Client: The target is tRNA (cytidine(56)-2'-O)-methyltransferase, from Archaea.
Target sequence: MRIEVLRLGHRFARDKRISTHLGLVSRAFGADKLVMDVHDPHVEDSIQQVVSEWGGSFTVSSTIDWRKYIRDFDGDSIHLTMYGININKAPELALSGNRDKLVVLGGKKVPSEVYQLADYNIAVGNQPHSEVAALAVYLDRLYKGLELDKEFGGGKKIIPQEHGKRVEG
Starting nanobody: QVQLVESGGGLVQPGGSLRLSCAASGSISSMLRVGWYRQAPGEQRESVASMKRNGRTNYADSVKGRFTISRDNAKNTVALQMNSLKPEDTAVYYCHAYSVRGESASLYWGQGTQVTVSS

Predicted complex (target, then binder):
Amino acid sequence: MRIEVLRLGHRFARDKRISTHLGLVSRAFGADKLVMDVHDPHVEDSIQQVVSEWGGSFTVSSTIDWRKYIRDFDGDSIHLTMYGININKAPELALSGNRDKLVVLGGKKVPSEVYQLADYNIAVGNQPHSEVAALAVYLDRLYKGLELDKEFGGGKKIIPQEHGKRVEG
Amino acid sequence: QVQLVESGGGLVQPGGSLRLSCAASGSISSMLRVGWYRQAPGEQRESVASMKRNGRTNYADSVKGRFTISRDNAKNTVALQMNSLKPEDTAVYYCHAYSVRGESASLYWGQGTQVTVSS
């Protein structure tokens, strides 16, 4: 199963941190790719630096036609929105590992057309909160926690400690 | 809303065929996805077959090549042709639809129809 994350509505002046965090969470929680609807080399370089230091095959890119990207994706498109169907009531296909997933995110200013284009509109709770949290919970539900055991094979590695910090490499 | 009513369930011998039908009280041509789920006793409800508005289909691996989903937009019906039935196909079968109007999403479920495959 391949998982891509599409973040809509990125703003150069306001969204560098959140788009970077979405990339890092995507990688850490088992997704394969972040796609943004605009090209922001600062965000892309920040994420790529983490991949080069900590390992894995995660990629980041952009698209000029996000409508076509959603429409043409060979798999299920899942729009994460607080207005969606509660994840605990979601149809099995939205949480099944049998098809590739495109997880579509965006702030409250995403075009309402996204609701029609996506195969499902899913709420990680029907309450306002962070899209980063929504992504993490959705990915963890999809992978049933197993993504948190993934080894990345990078030059740097955390050695778990009961007390303190230990990094090798 | 939309009401979904299943029909066509029953008792059939292994290797037999059944055709399930689901009548909708509203237009199915505007539904983003229609389909069939099933639930055996003590099991969770699982997807069997579904069809997107654009006609693309998805089938559970256990039914591929044996089951075919179809729809008739003029009659507002969804059908499931079930061939080469096995005892493992015994379940209550539910019609399902997913719609979005603006930013409001709705799930619809039928009452279910029993399918029993036994010798």
Structures and effects alike are computed here: each effect rests on how a structure prediction model rates the interface, and none is measured.

Client: The first round brings two mutations, N58→L in CDR2 and E103→Y in CDR3, counting residues sequentially along each chain. How does the pair fare?

Consultant: It is a better predicted binder than the starting nanobody, so it becomes the parent sequence. N58 only grazes the target's L93, N98 and R99, whereas L58 rests firmly against R99. At 103, both the old glutamate and the new tyrosine lie against the target's S112 and Y115. Elsewhere, the binder's R33 loses a salt bridge with the target's D76, and the binder's K52 no longer sits close to the like-charged R99. The larger contact made by L58 may help, but this round cannot separate the two mutations.

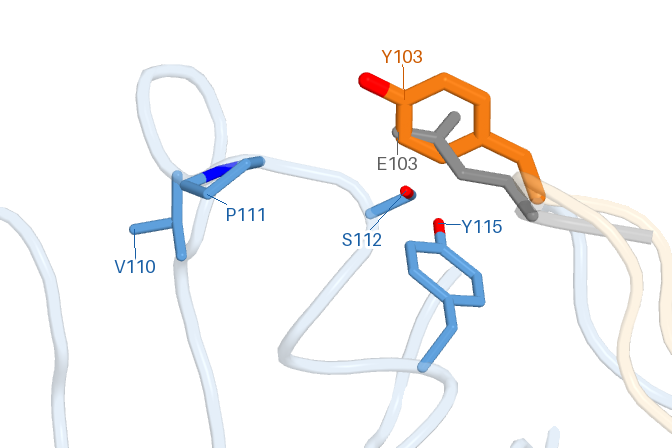
Close-up of E103→Y with the target's V110, P111, S112 and Y115; the old side chain is gray, the new one orange and the target's residues blue. Throughout, dashed lines are the polar contacts of just the one model drawn; the text counts only contacts that most of the models share.

Client: The next round is a single mutation in CDR3, Y98→F. What does it do?

Consultant: It is predicted to be very harmful, and the parent sequence stays as it is. Y98 lies against the target's Y120 and hydrogen-bonds to N121, both to its side chain and to its backbone. With F98 the model finds no binding arrangement it trusts. Phenylalanine keeps the aromatic ring but lacks the hydroxyl, so the lost hydrogen bonding is the likely reason.

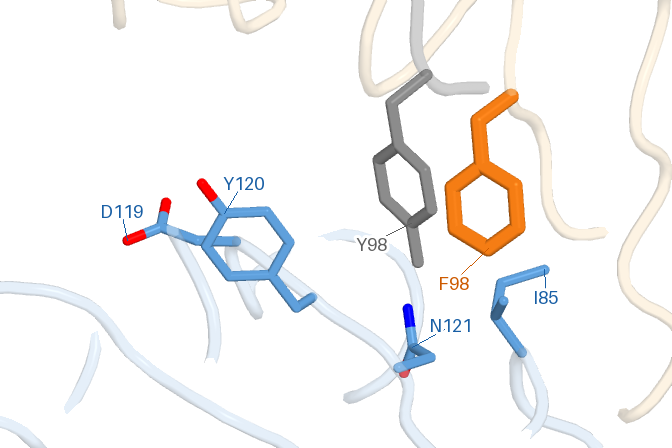
Close-up of Y98→F with the target's I85, D119, Y120 and N121.

Client: Now a CDR2 mutation, R56→S. Better or worse?

Consultant: This is a better predicted binder, and S56 is carried forward. The contacts offer little explanation: R56 has only a marginal touch on the target's F73, and S56 has no lasting contact at all. What can be said is that the long, charged side chain isn't needed here.

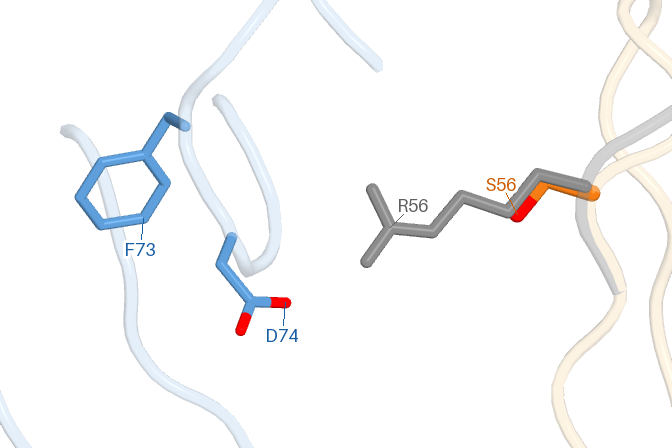
Close-up of R56→S with the target's F73 and D74.

Client: In CDR1, L32→K replaces a greasy side chain with a charged one. What is the effect?

Consultant: It is predicted to be harmless, neither gaining nor losing ground, and the parent sequence keeps L32. The contacts do change. L32 leans on the target's Q116, while the side chain of K32 hydrogen-bonds to the backbone of Q116 and A118 and lies against D119. The binder's Y37 also gains contact with the target's P91. Lysine's positive charge plausibly suits a spot beside the acidic D119, which may make up for the lost leucine contact.

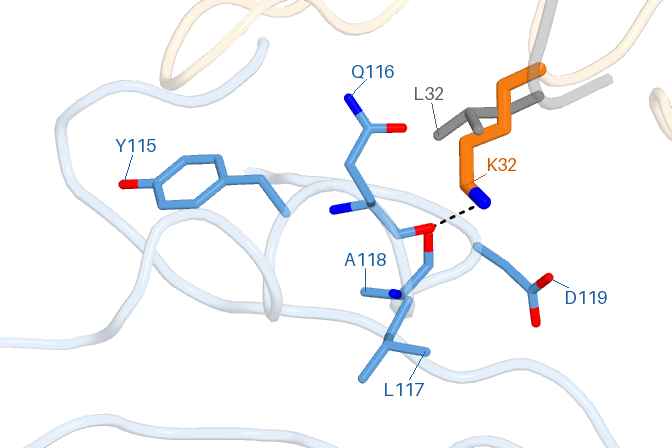
Close-up of L32→K with the target's Y115, Q116, L117, A118 and D119.

Client: What if Y103→E puts the original CDR3 glutamate back?

Consultant: There is almost no predicted difference, so the parent sequence keeps Y103. Both side chains rest against the target's S112 and Y115, although the binder's R53 loses a hydrogen bond to Q116 when E103 is present. This position seems to accept either an aromatic or an acidic side chain. It also suggests that N58→L brings more of the first round's gain than E103→Y does, though N58→L is never tried alone.

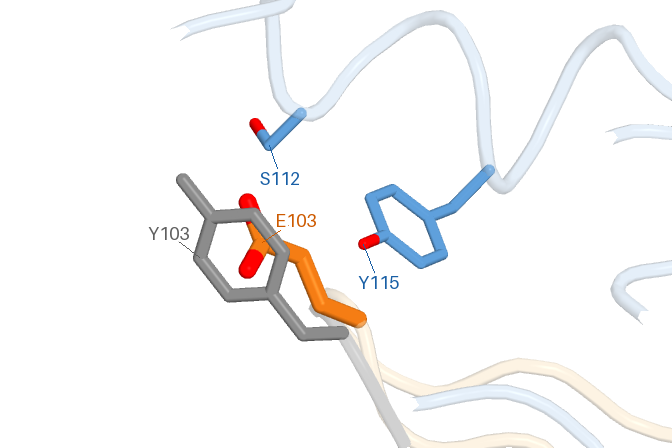
Close-up of Y103→E with the target's S112 and Y115.

Client: Another round combines three mutations: K52→Q in CDR2, with Y98→F and Y103→N in CDR3. How do they do together?

Consultant: Together they give a far poorer predicted binder, and none is kept. In the parent sequence, K52 forms a salt bridge with the target's D119, Y98 holds Y120 and N121, and Y103 covers S112 and Y115. The model places none of the three replacements reliably. Y98→F is already very harmful alone, so it could account for the result, which leaves the shares of K52→Q and Y103→N unknown.

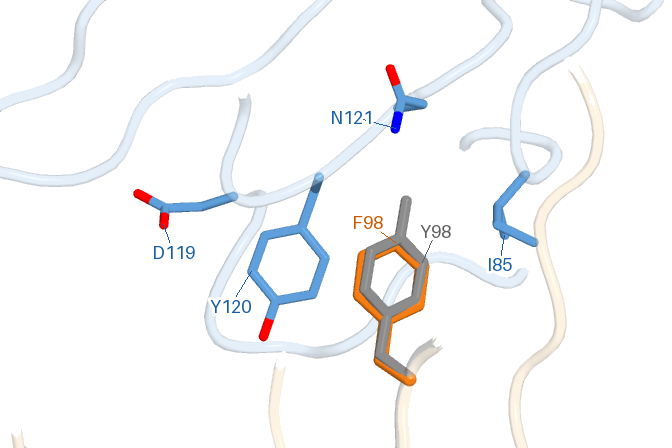
Close-up of Y98→F, with the variant laid onto the earlier design's pose, and the target's I85, D119, Y120 and N121.

Client: Next come L32→D in CDR1, R53→N in CDR2 and Y98→Q in CDR3, all at once. What is the verdict?

Consultant: The trio is predicted to be very harmful, and the parent sequence is unchanged. It replaces L32, which touches the target's Q116, R53, which hydrogen-bonds to Q116, and Y98, with its contacts to Y120 and N121. No dependable interface remains in the model. Glutamine is polar but not aromatic, so it may be a poor stand-in for Y98, yet the round doesn't show which mutation does the damage.

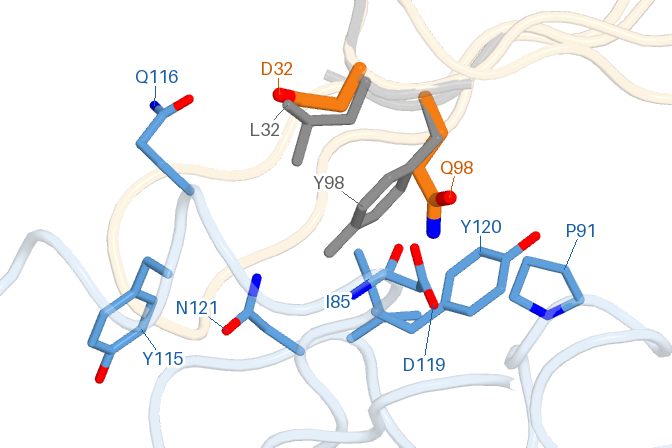
Close-up of Y98→Q and L32→D, with the variant laid onto the earlier design's pose, and the target's I85, P91, Y115, Q116, D119, Y120 and N121.

Client: V100→D puts an acid in the middle of CDR3. Does the nanobody tolerate it?

Consultant: No, it is a far poorer predicted binder, and V100 stays. The valine side chain sits against the target's Y115 and Q116, and the residue's backbone hydrogen-bonds to Q116. With D100 the model no longer commits to a binding arrangement. A charged side chain probably fits badly where a small hydrophobic one is in close contact.

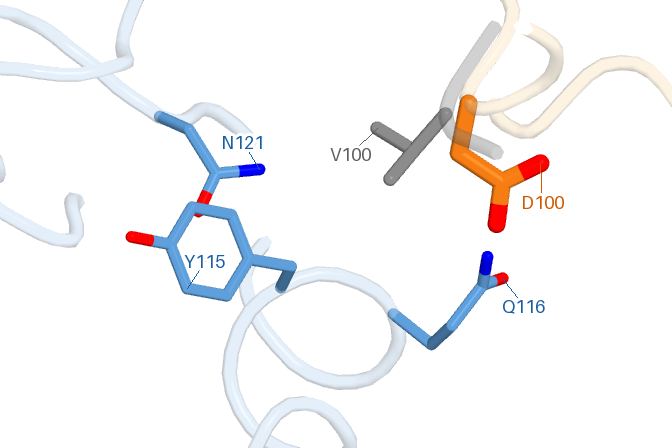
Close-up of V100→D, with the variant laid onto the earlier design's pose, and the target's Y115, Q116 and N121.

Client: Back in CDR1, L32→I swaps one hydrophobic residue for another of the same size. What happens?

Consultant: The mutation is predicted to be very harmful, so L32 remains in the parent sequence. L32 rests against the target's Q116, but the model has no trustworthy placement for I32. The contacts don't explain so large a drop. Isoleucine is as greasy as leucine, and the quite different lysine is harmless here, so neither size nor polarity gives a simple rule.

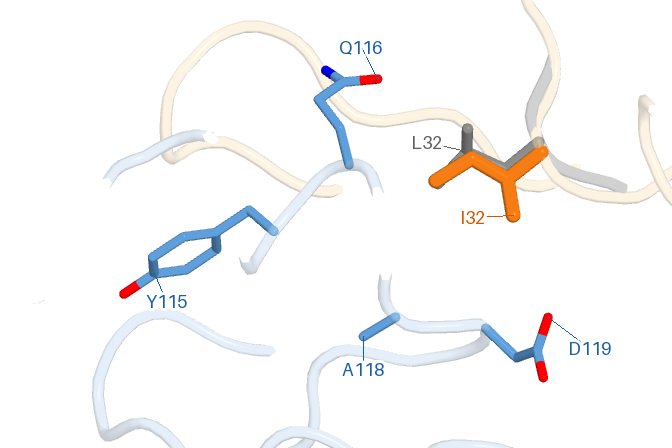
Close-up of L32→I with the target's Y115, Q116, A118 and D119.

Client: This round joins L32→K in CDR1 with R101→V and Y103→E in CDR3. Where does it land?

Consultant: The combination is a better predicted binder, and all three mutations are carried forward. K32 again hydrogen-bonds to the backbone of the target's Q116 and A118 and lies against D119. Residue 101 merely brushes Q116 before and after, and E103 keeps the contact with S112 and Y115. The backbone of the binder's G102 gains a hydrogen bond to Q116, while R53 loses its own. L32→K and Y103→E are each neutral alone, so the gain may come from R101→V or from the combination; the round can't say which.

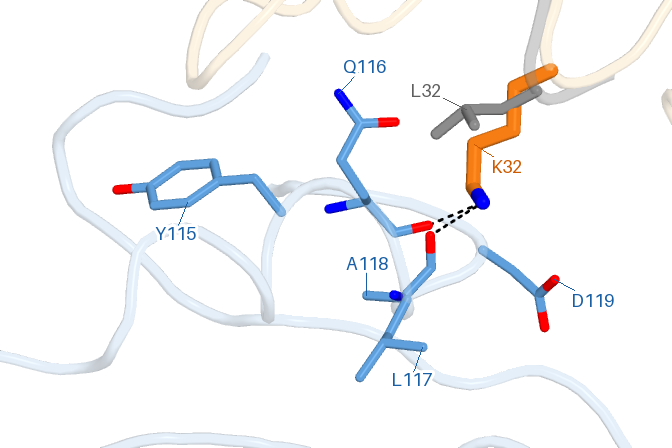
Close-up of L32→K with the target's Y115, Q116, L117, A118 and D119.

Client: S50→T in CDR2 adds just one methyl group. Does it matter?

Consultant: It is predicted to be helpful, and T50 joins the parent sequence. Its own contact hardly changes, since serine and threonine both make only slight contact with the target's L93. The differences lie nearby: the binder's S47 gains a hydrogen bond to the target's E92, and H96 now rests against P91. The benefit may therefore be indirect.

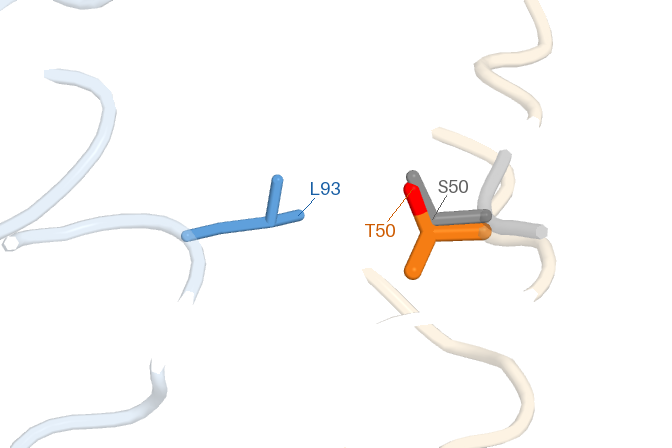
Close-up of S50→T with the target's L93.

Client: Two CDR3 mutations follow, E103→L and S106→V. Are they an improvement?

Consultant: The pair is a far poorer predicted binder, and the parent sequence keeps E103 and S106. Yet the direct contacts look much the same: L103 still covers the target's S112 and Y115, and residue 106 still just reaches I85. The one recorded loss is the backbone hydrogen bond from G102 to Q116. That seems a thin explanation for so large a drop, and the two mutations aren't separated.

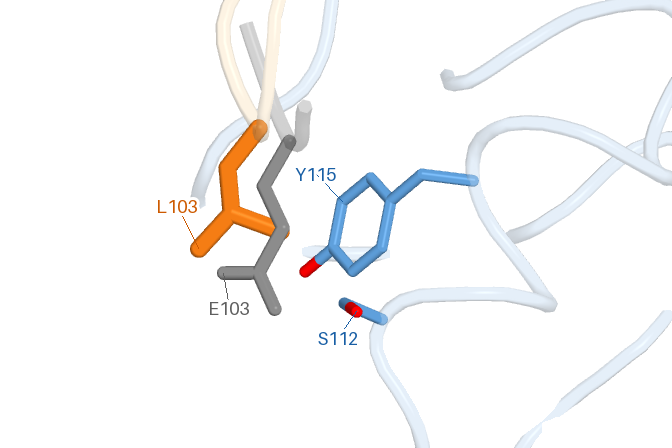
Close-up of E103→L with the target's S112 and Y115.

Client: What about three larger side chains in CDR3: G102→L, A105→I and S106→R?

Consultant: They are predicted to be very harmful together, and none is kept. In the parent sequence, the backbone of G102 hydrogen-bonds to the target's Q116, A105 sits against I85, and S106 lightly touches I85. The model can't place the variant with any assurance. Added bulk in this stretch is a plausible cause, but which residue matters most is unclear.

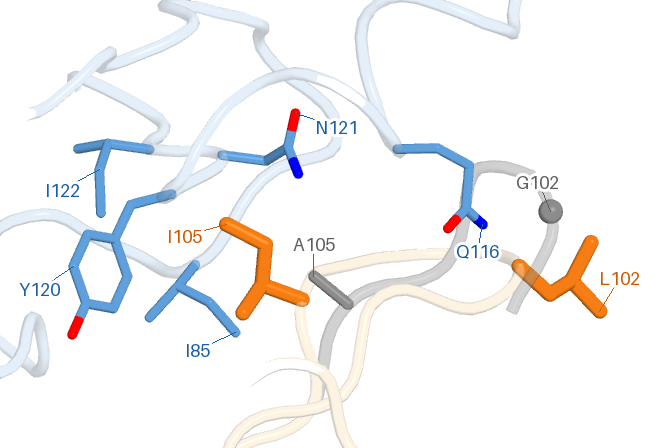
Close-up of A105→I and G102→L, with the variant laid onto the earlier design's pose, and the target's I85, Q116, Y120, N121 and I122.

Client: Then K32→R in CDR1, K52→E in CDR2 and Y98→N in CDR3 arrive together. What is the result?

Consultant: It is a far poorer predicted binder, and the parent sequence stands. K32 and K52 both engage the target's D119, K52 through a salt bridge, while Y98 holds Y120 and N121. All of that loses its reliable placement. K52→E would set an acid against the acidic D119, a likely source of repulsion, but the round doesn't isolate it.

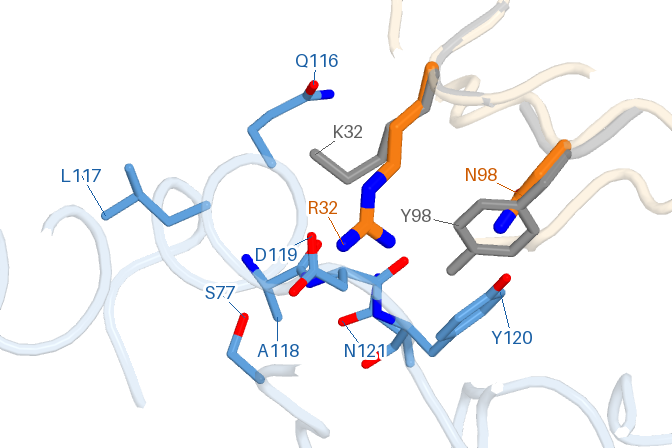
Close-up of K32→R and Y98→N, with the variant laid onto the earlier design's pose, and the target's S77, Q116, L117, A118, D119, Y120 and N121.

Client: And L107→T, near the end of CDR3?

Consultant: This one is predicted to be very harmful, and L107 is retained. The leucine lies against the target's I85 and P91, while T107 leaves the model without a convincing interface. Threonine is smaller and more polar, so it probably covers that hydrophobic pair less well.

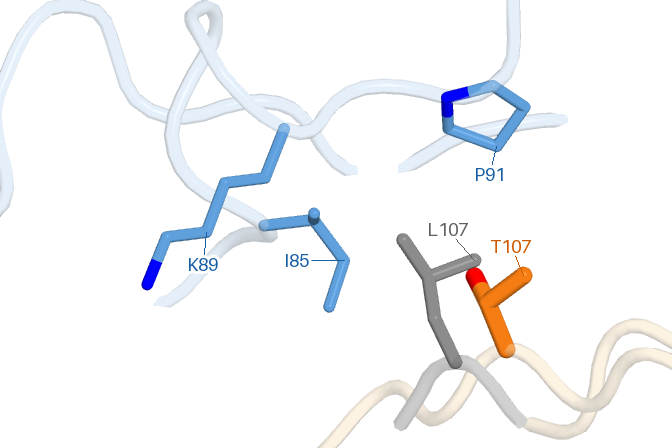
Close-up of L107→T with the target's I85, K89 and P91.

Client: Which sequence is the best overall?

Consultant: It is the parent sequence as it stands since S50→T, a far better predicted binder than the starting nanobody. It carries K32, T50, S56, L58 and V101, with the original E103 back in place.
Best design: QVQLVESGGGLVQPGGSLRLSCAASGSISSMKRVGWYRQAPGEQRESVATMKRNGSTLYADSVKGRFTISRDNAKNTVALQMNSLKPEDTAVYYCHAYSVVGESASLYWGQGTQVTVSS

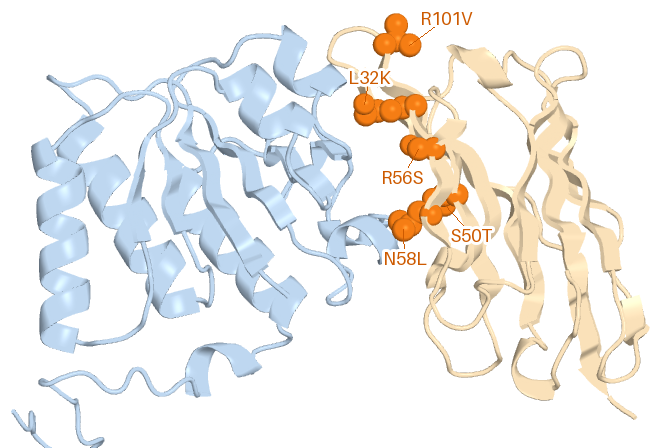
The whole final complex, with the target in pale blue, the binder in pale orange and the side chains that differ from the start as orange spheres.

Client: So what does this target want from a binder?

Consultant: The predictions favor a CDR3 that keeps Y98 for the target's Y120 and N121, since even the loss of its hydroxyl is very harmful. They favor hydrophobic side chains at 100, against Y115 and Q116, and at 107, against I85 and P91; an acid at 100 or a threonine at 107 is costly. Small residues look safest at 102, 105 and 106, though the larger ones are tried only in combination.

Around the target's acidic D119, positive charge suits the binder. R33 and K52 both form salt bridges with it, though R33 is never varied and K52 changes only alongside other mutations. At 32, lysine or leucine works but isoleucine doesn't, for no clear reason. Position 103 accepts glutamate or tyrosine, while leucine appears only in a failing pair.

In CDR2, L58 against R99 looks favorable, as do T50 and S56, whose own contacts are slight. What to avoid, then, is trimming Y98, placing an acid at 100 or, probably, at 52, and assuming that a similar-looking residue will be a safe swap.